Fitting a Minibinder to a Bacterial Dehydratase

A tryptophan on a helix marks this site on the 3-hydroxyacyl-ACP dehydratase of Tumebacillus, an enzyme of fatty acid synthesis. Nearby lie a leucine, a glutamate and a strand whose backbone is available for hydrogen bonding. The design set against it is a minibinder of 75 residues.

Target sequence: MDVKSILPHRAPFLFVAEVVEILPMERAEAISNLPSEAVQDNTVPLWYAAEFLAQTGALAVLAGRPGGERTLMTGIEGMRLLTEVPADRPLRAEVTVLGEKRGMGKRRGQVWQGATLVAEGVIWYARTWS

Starting binder: MRRFRLTVRDPDAPEPVSVEVEADATPNYIDARYFYPRFRADPLHLAVHAAVGALGGVDLARRAGLEVSVREIED

The two are predicted to dock like this:
Amino acid sequence: MDVKSILPHRAPFLFVAEVVEILPMERAEAISNLPSEAVQDNTVPLWYAAEFLAQTGALAVLAGRPGGERTLMTGIEGMRLLTEVPADRPLRAEVTVLGEKRGMGKRRGQVWQGATLVAEGVIWYARTWS
Amino acid sequence: MRRFRLTVRDPDAPEPVSVEVEADATPNYIDARYFYPRFRADPLHLAVHAAVGALGGVDLARRAGLEVSVREIED
Repeated sequence: MDVKSILPHRAPFLFVAEVVEILPMERAEAISNLPSEAVQDNTVPLWYAAEFLAQTGALAVLAGRPGGERTLMTGIEGMRLLTEVPADRPLRAEVTVLGEKRGMGKRRGQVWQGATLVAEGVIWYARTWS
Repeated sequence: MRRFRLTVRDPDAPEPVSVEVEADATPNYIDARYFYPRFRADPLHLAVHAAVGALGGVDLARRAGLEVSVREIED
């Protein structure tokens, strides 16, 4: 799976390294690049987790769509780190689409590191065009 | 200019803390044009960074247990 054929993001702002699963408009699961490539500290900040969930979720809602369509993160709800997150290991995101109306929707996300759930939240999004 | 309300809930604190921030919406499209400089220009991410700074300068962005919500404010 070529992430770049679905997502418009590019290095260094592309956090998804590998796609594990895409079920269009249902869910997506992905493995991150090494967070230390994007953050200056040895732990992962909340904004990285939120963006990683947003990019992972975009896979589910952009798969099979016209090439000019994009998504914009319009809000986060209940986003939190559940533990301190080392930046020197990859993350795994699981995102479930909760619904969409008139091109605006939300997705529930969970971020894992190994067997540990390290972050969670709801990402709001809107579709847009380039 | 887009406006956002950030709310930080610390389960150990008696009340949540809210702050309103303004961010430039011009580079608001989270698309292929976002990389290091453009990531910092993302209105939502800029609002989160600004709110964390305004709430005390503590590294709240990495502290476990804090619940953060961000929503755009409409006039």

All structures and effects on binding here are computed, so they are plausible guesses rather than measurements.

At the start, binder residues Gly65, Val68 and Val70 pair backbone to backbone with the target strand running from Ile76 to Leu81. The binder's first helix sets Leu44 against target residues Met73 to Gly75, while its His45 hydrogen bonds to the target's Glu51. On the second helix, Arg62 forms a salt bridge with the target's Asp41. Each step makes one or more replacements in the parent sequence, meaning the best binder so far.

Problem: What does A32M, a longer side chain in a binder loop, do?

Solution: Predicted binding is about the same, and the parent sequence stays. Ala32 grazes the target's Pro8 and Arg10, whereas methionine finds no lasting partner. The binder shifts, and its Tyr36 leaves the target's Pro12.

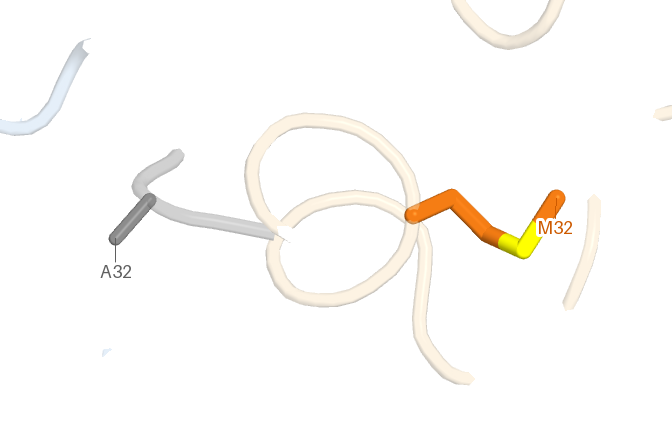
A32M, with the old side chain gray and the new one orange; target residues, blue in close-ups, are too distant to appear here. Each close-up shows one of several predicted models, with close polar atoms joined by dashes; the text counts only contacts that most of the models share.

Problem: How does I30H, a more polar residue in the same loop, fare?

Solution: It leaves predicted binding essentially unchanged and is dropped. Neither side chain holds a contact with the target, which probably explains the indifference.

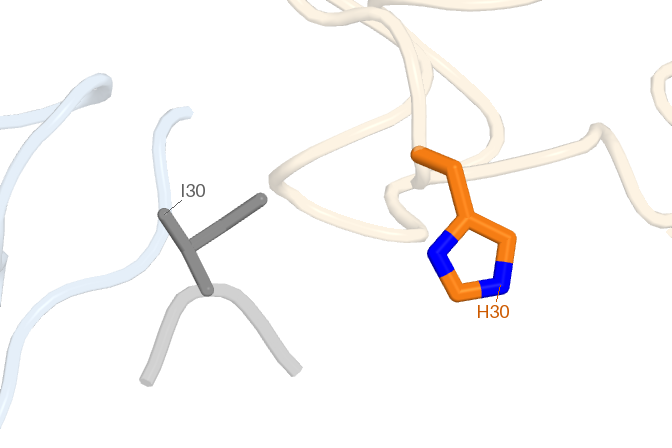
I30H, with no target residue close enough to draw.

Problem: What comes of L6V+F35G+V48M, in the binder's first strand, a loop and the first helix?

Solution: This is a better predicted binder and becomes the parent sequence. Val48 only brushes the target's Ile76, but the longer, flexible Met48 reaches the target's hydrophobic Leu46 and Trp47. Gly35 gives up a faint touch on the target's Phe13, and position 6 has no stable contact either way. As the binder shifts, its Leu44 gains the target's Ile76 and its Tyr36 loses the target's Pro12. Improved hydrophobic packing is a plausible cause, but no single replacement can take the credit.

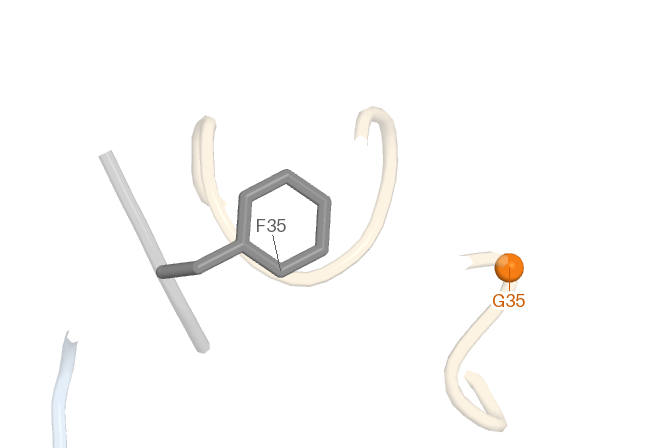
F35G, with no target residue within drawing range.

Problem: What happens with F39R+D42H+A54L+A64P, which changes three loop positions and the first helix?

Solution: The set is predicted to strengthen binding and is carried forward. Asp42 hardly reaches the target's Met73, while His42 rests against both it and Leu72. Pro64 keeps alanine's contact with the target's Thr83 and adds Glu84. Positions 39 and 54 have no lasting partner just before or after this step. The binder moves again, bringing its Tyr36 onto the target's Phe13. Histidine may suit a nonpolar patch better than a charged aspartate, and proline may stiffen its loop, though their effects are not separated.

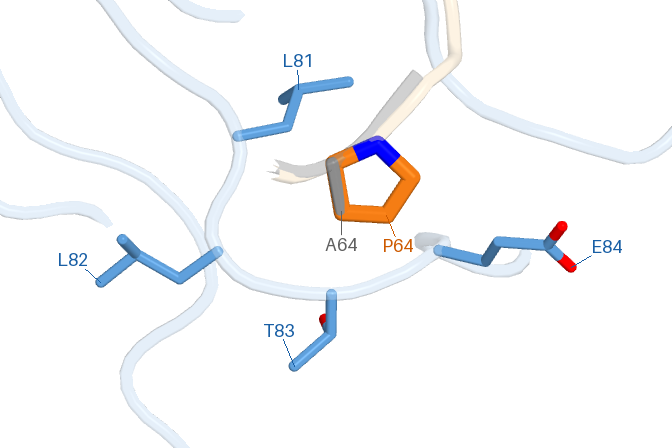
A64P beside target residues Leu81, Leu82, Thr83 and Glu84.

Problem: Does R39F, restoring the original loop residue, matter?

Solution: Predicted binding holds level, so Arg39 stays. Unlike arginine, the ring nestles among the target's Pro12, Phe13, Phe15 and Trp47, but the binder's Tyr36 loses Phe13. One aromatic contact may simply be traded for another.

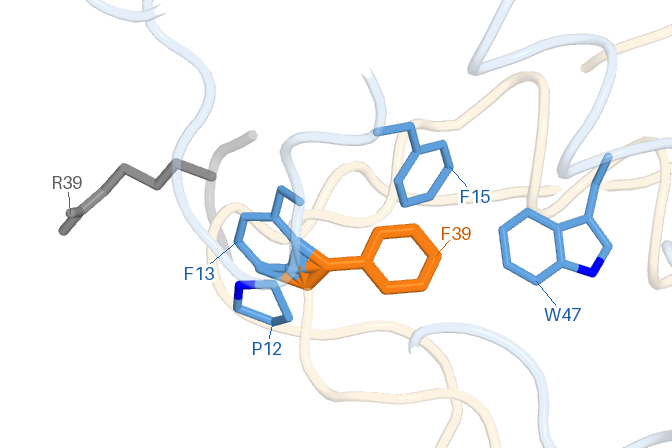
R39F with target residues Pro12, Phe13, Phe15 and Trp47.

Problem: What is the effect of Y36F+R40Y+R62S+V70Y, spanning a loop, the second helix and the third strand?

Solution: The result is a poorer predicted binder and is discarded. Arg62 makes a salt bridge to the target's Asp41 and hydrogen bonds to its Thr43, whereas the short serine only skims that loop. Phe36 moves from the target's Phe13 to Pro12, and Tyr40 gains a light touch on Phe13. Tyr70 keeps the backbone bond to the target's Ile76 and adds contact with Gly75. Meanwhile, the binder's Leu44 loses that glycine, and its Val68 loses a backbone bond to the target's Gly78. Both the missing arginine and the disturbed strand pairing are likely contributors.

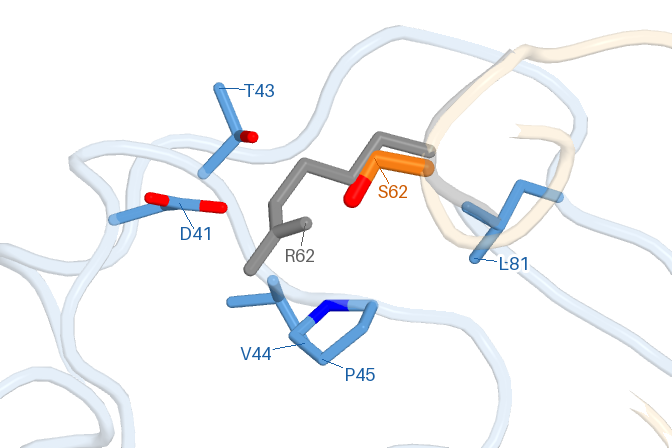
R62S with target residues Asp41, Thr43, Val44, Pro45 and Leu81.

Problem: What about E74P, near the binder's C terminus?

Solution: It makes no real difference to predicted binding and is not kept. Neither glutamate nor proline engages the target from this loop.

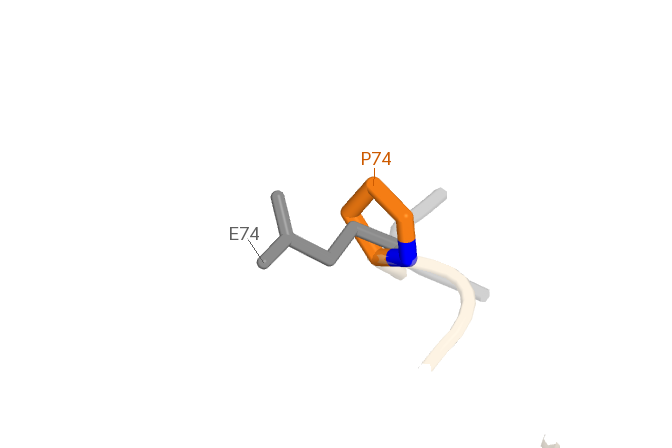
E74P, with no target residue near enough to show.

Problem: How does Y36F behave on its own?

Solution: It is a comparable predicted binder, and tyrosine remains. Without its hydroxyl, the loop's ring moves from the target's Phe13 to Trp47, exchanging one aromatic partner for another. This suggests that Y36F alone does not explain the earlier setback.

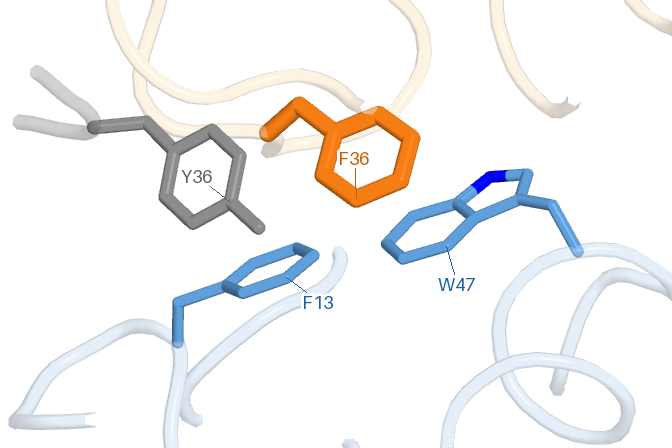
Y36F with target residues Phe13 and Trp47.

Problem: What does an aromatic loop residue, I30Y, bring?

Solution: Predicted binding barely moves, and the parent sequence stands. Like isoleucine and histidine, tyrosine finds no stable hold on the target from here.

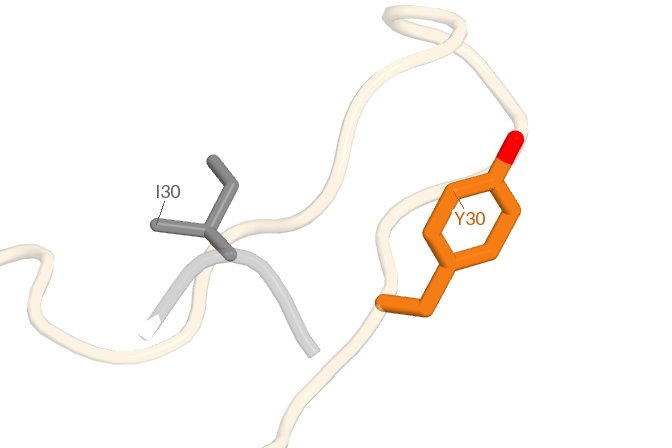
I30Y, with no target residue in drawing range.

Problem: What follows from R63Y+G65S+V68F, in the third strand and the loop before it?

Solution: The combination is predicted to weaken binding greatly and is rejected. In the parent sequence, Arg63 grazes the target's Leu81 and Gly65 bonds to that residue's backbone. Val68 pairs with the target's Gly78 and Met79 while touching its Leu46. The variant cannot be placed reliably, so its contacts are unknown. Serine may restrict a backbone shape that glycine allows, or phenylalanine may be too bulky for valine's place.

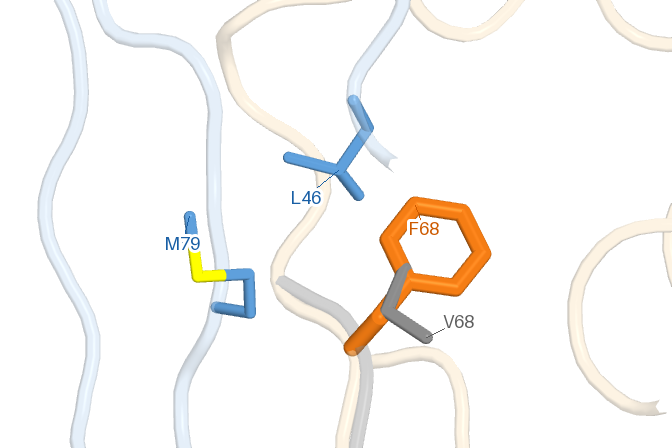
V68F with target residues Leu46 and Met79.

Problem: How do the loop replacements I30Q+H42L+P64D fare?

Solution: They give a far poorer predicted binder, with no dependable placement, and are dropped. Position 30 has tolerated other residues, so suspicion falls on removing His42 from the target's Leu72 and Met73, or Pro64 from its Thr83 and Glu84. An aspartate might also be repelled by that glutamate.

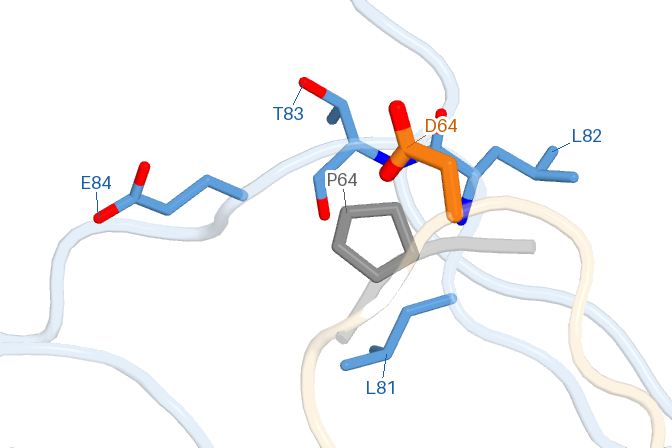
P64D with target residues Leu81 through Glu84.

Problem: What does V52F, a larger side chain on the first helix, do?

Solution: It is predicted to strengthen binding greatly and joins the parent sequence. Val52 has no lasting target contact, Phe52 only brushes the target's Leu46, and the binder's Arg62 loses some packing against the target's Thr43. These contacts do not explain so large a gain. The ring might brace the binder's own fold, but that is conjecture.

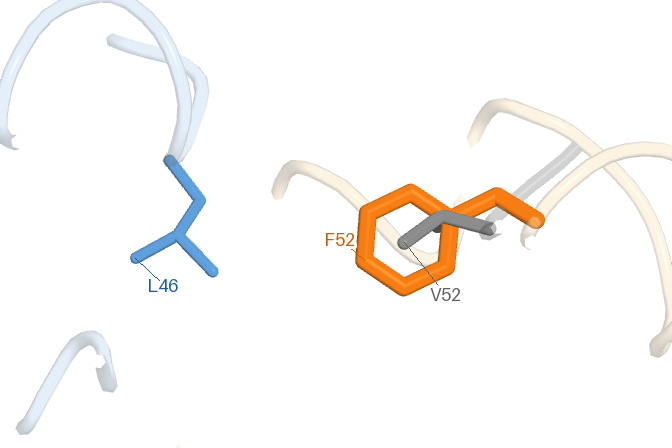
V52F beside target residue Leu46.

Problem: What results from P37S+H42L+M48V+P64R, in the loops and first helix?

Solution: This is a much poorer predicted binder and is set aside. His42 by now hydrogen bonds to the backbone of the target's Met73, besides lying against it and Leu72. Leucine keeps none of this. Val48 loses methionine's contacts with the target's Leu46 and Ile76, while Arg64 keeps the target's Thr83 but exchanges Glu84 for Leu82. Position 37 remains unengaged. The binder shifts, pulling its Tyr36 off the target's Trp47 and its Leu44 off the target's Ile76.

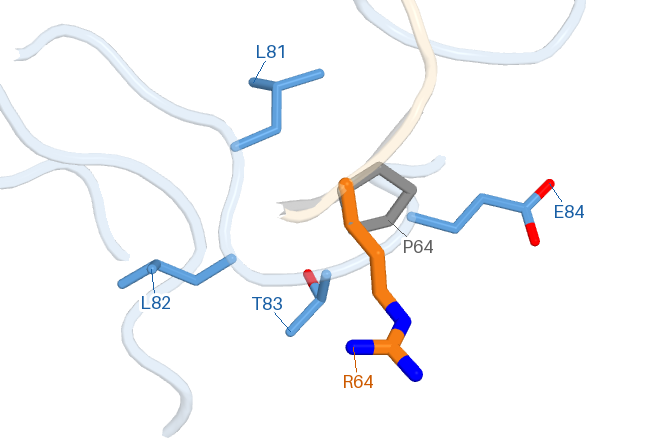
P64R with target residues Leu81 through Glu84.

Problem: How does the overlapping set G35A+P37S+M48V compare?

Solution: Predicted binding is about even with the parent sequence, which is retained. Ala35 loses glycine's faint contacts with the target's Ala38, Val39 and Gln40, Ser37 finds no partner, and Val48 again gives up methionine's packing. Since P37S and M48V are tolerated here, the previous step's loss more likely involves H42L, P64R or both.

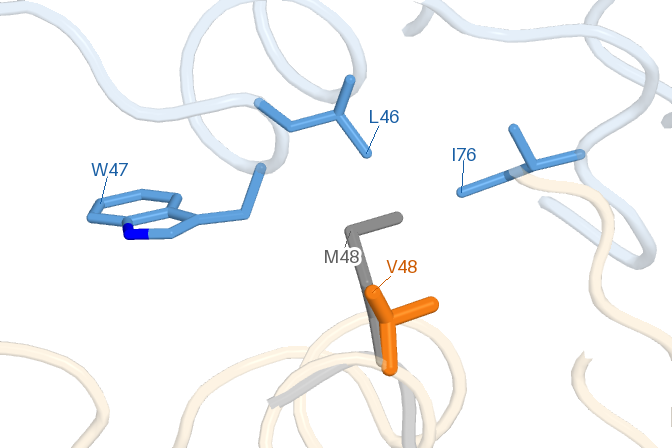
M48V with target residues Leu46, Trp47 and Ile76.

Problem: What does R39F do now that the binder carries Phe52?

Solution: Again predicted binding is little changed, and arginine stays. Phenylalanine gains the target's Pro12 as the binder's Tyr36 loses the target's Trp47, apparently another even trade.

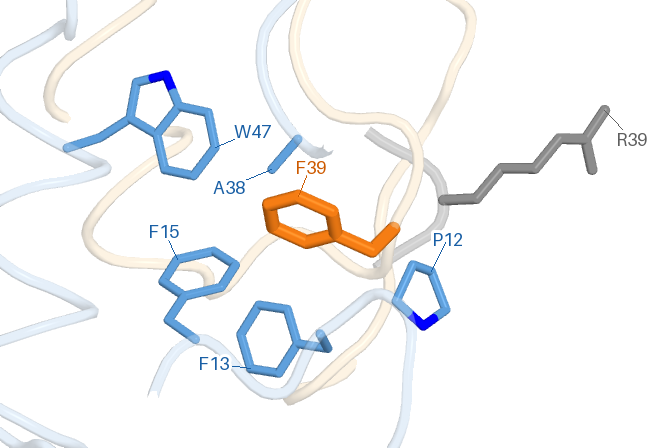
R39F with target residues Pro12, Phe13, Phe15, Ala38 and Trp47.

Problem: What comes of G35A+Y36M+E67I+S69Y, in a loop and the third strand?

Solution: The variant is a similar predicted binder and is not adopted. Ala35 just grazes the target's Ala38, and Met36 loses tyrosine's contact with the target's Trp47. Ile67 keeps the target's Gly78 and adds Arg80. Tyr69 swaps serine's hydrogen bond to the target's Gly78 backbone for packing against Glu77 and Gly78. The gains and losses may cancel, or each may matter little.

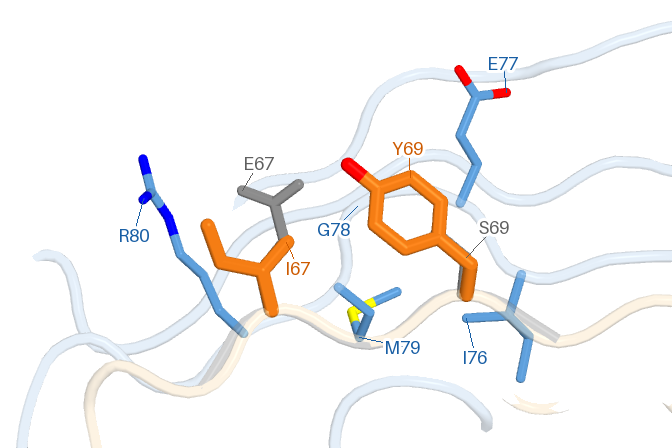
E67I+S69Y along target residues Ile76 through Arg80.

The best design carries L6V+F35G+F39R+D42H+V48M+V52F+A54L+A64P. It is a far better predicted binder than the start, with a confidently modelled interface.

Final binder: MRRFRVTVRDPDAPEPVSVEVEADATPNYIDARYGYPRRRAHPLHLAMHAAFGLLGGVDLARRPGLEVSVREIED

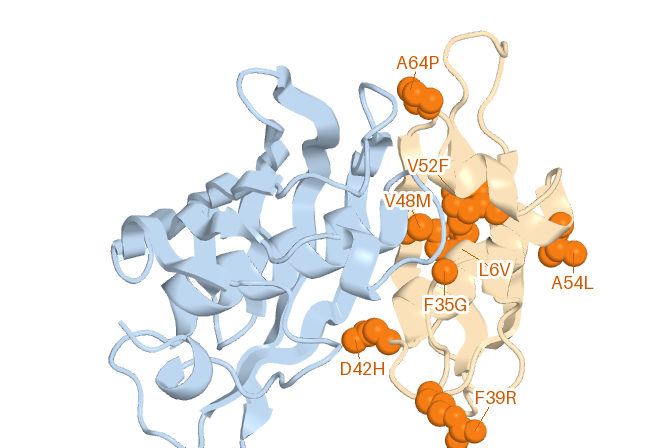
The final complex, with the target pale blue, the binder pale orange and side chains that differ from the start as orange spheres.

The predictions favor a binder that pairs with the target's Ile76 to Leu81 strand through Gly65, Val68 and Val70, and bonds to the target's Leu46 backbone through Ala61. Around that frame, they favor a hydrophobic Leu44 against the target's Met73 to Ile76, a hydrogen bonding His45 for its Glu51, and a long, positive Arg62 for its Asp41 and Thr43. Histidine at binder position 42 and proline at 64 appear worth keeping, although neither is tested alone. Phenylalanine at 52 gives the clearest single predicted gain, while methionine at 48 fits the target's Leu46 and Ile76 but seems dispensable.

The replacements tried at binder positions 30, 32 and 74 offer little, as does rearranging aromatic contacts near the target's Phe13 and Trp47. The changes to avoid, each seen only in combination, are shortening Arg62, adding bulk at Gly65 and Val68, and replacing His42 with leucine while giving position 64 a charge.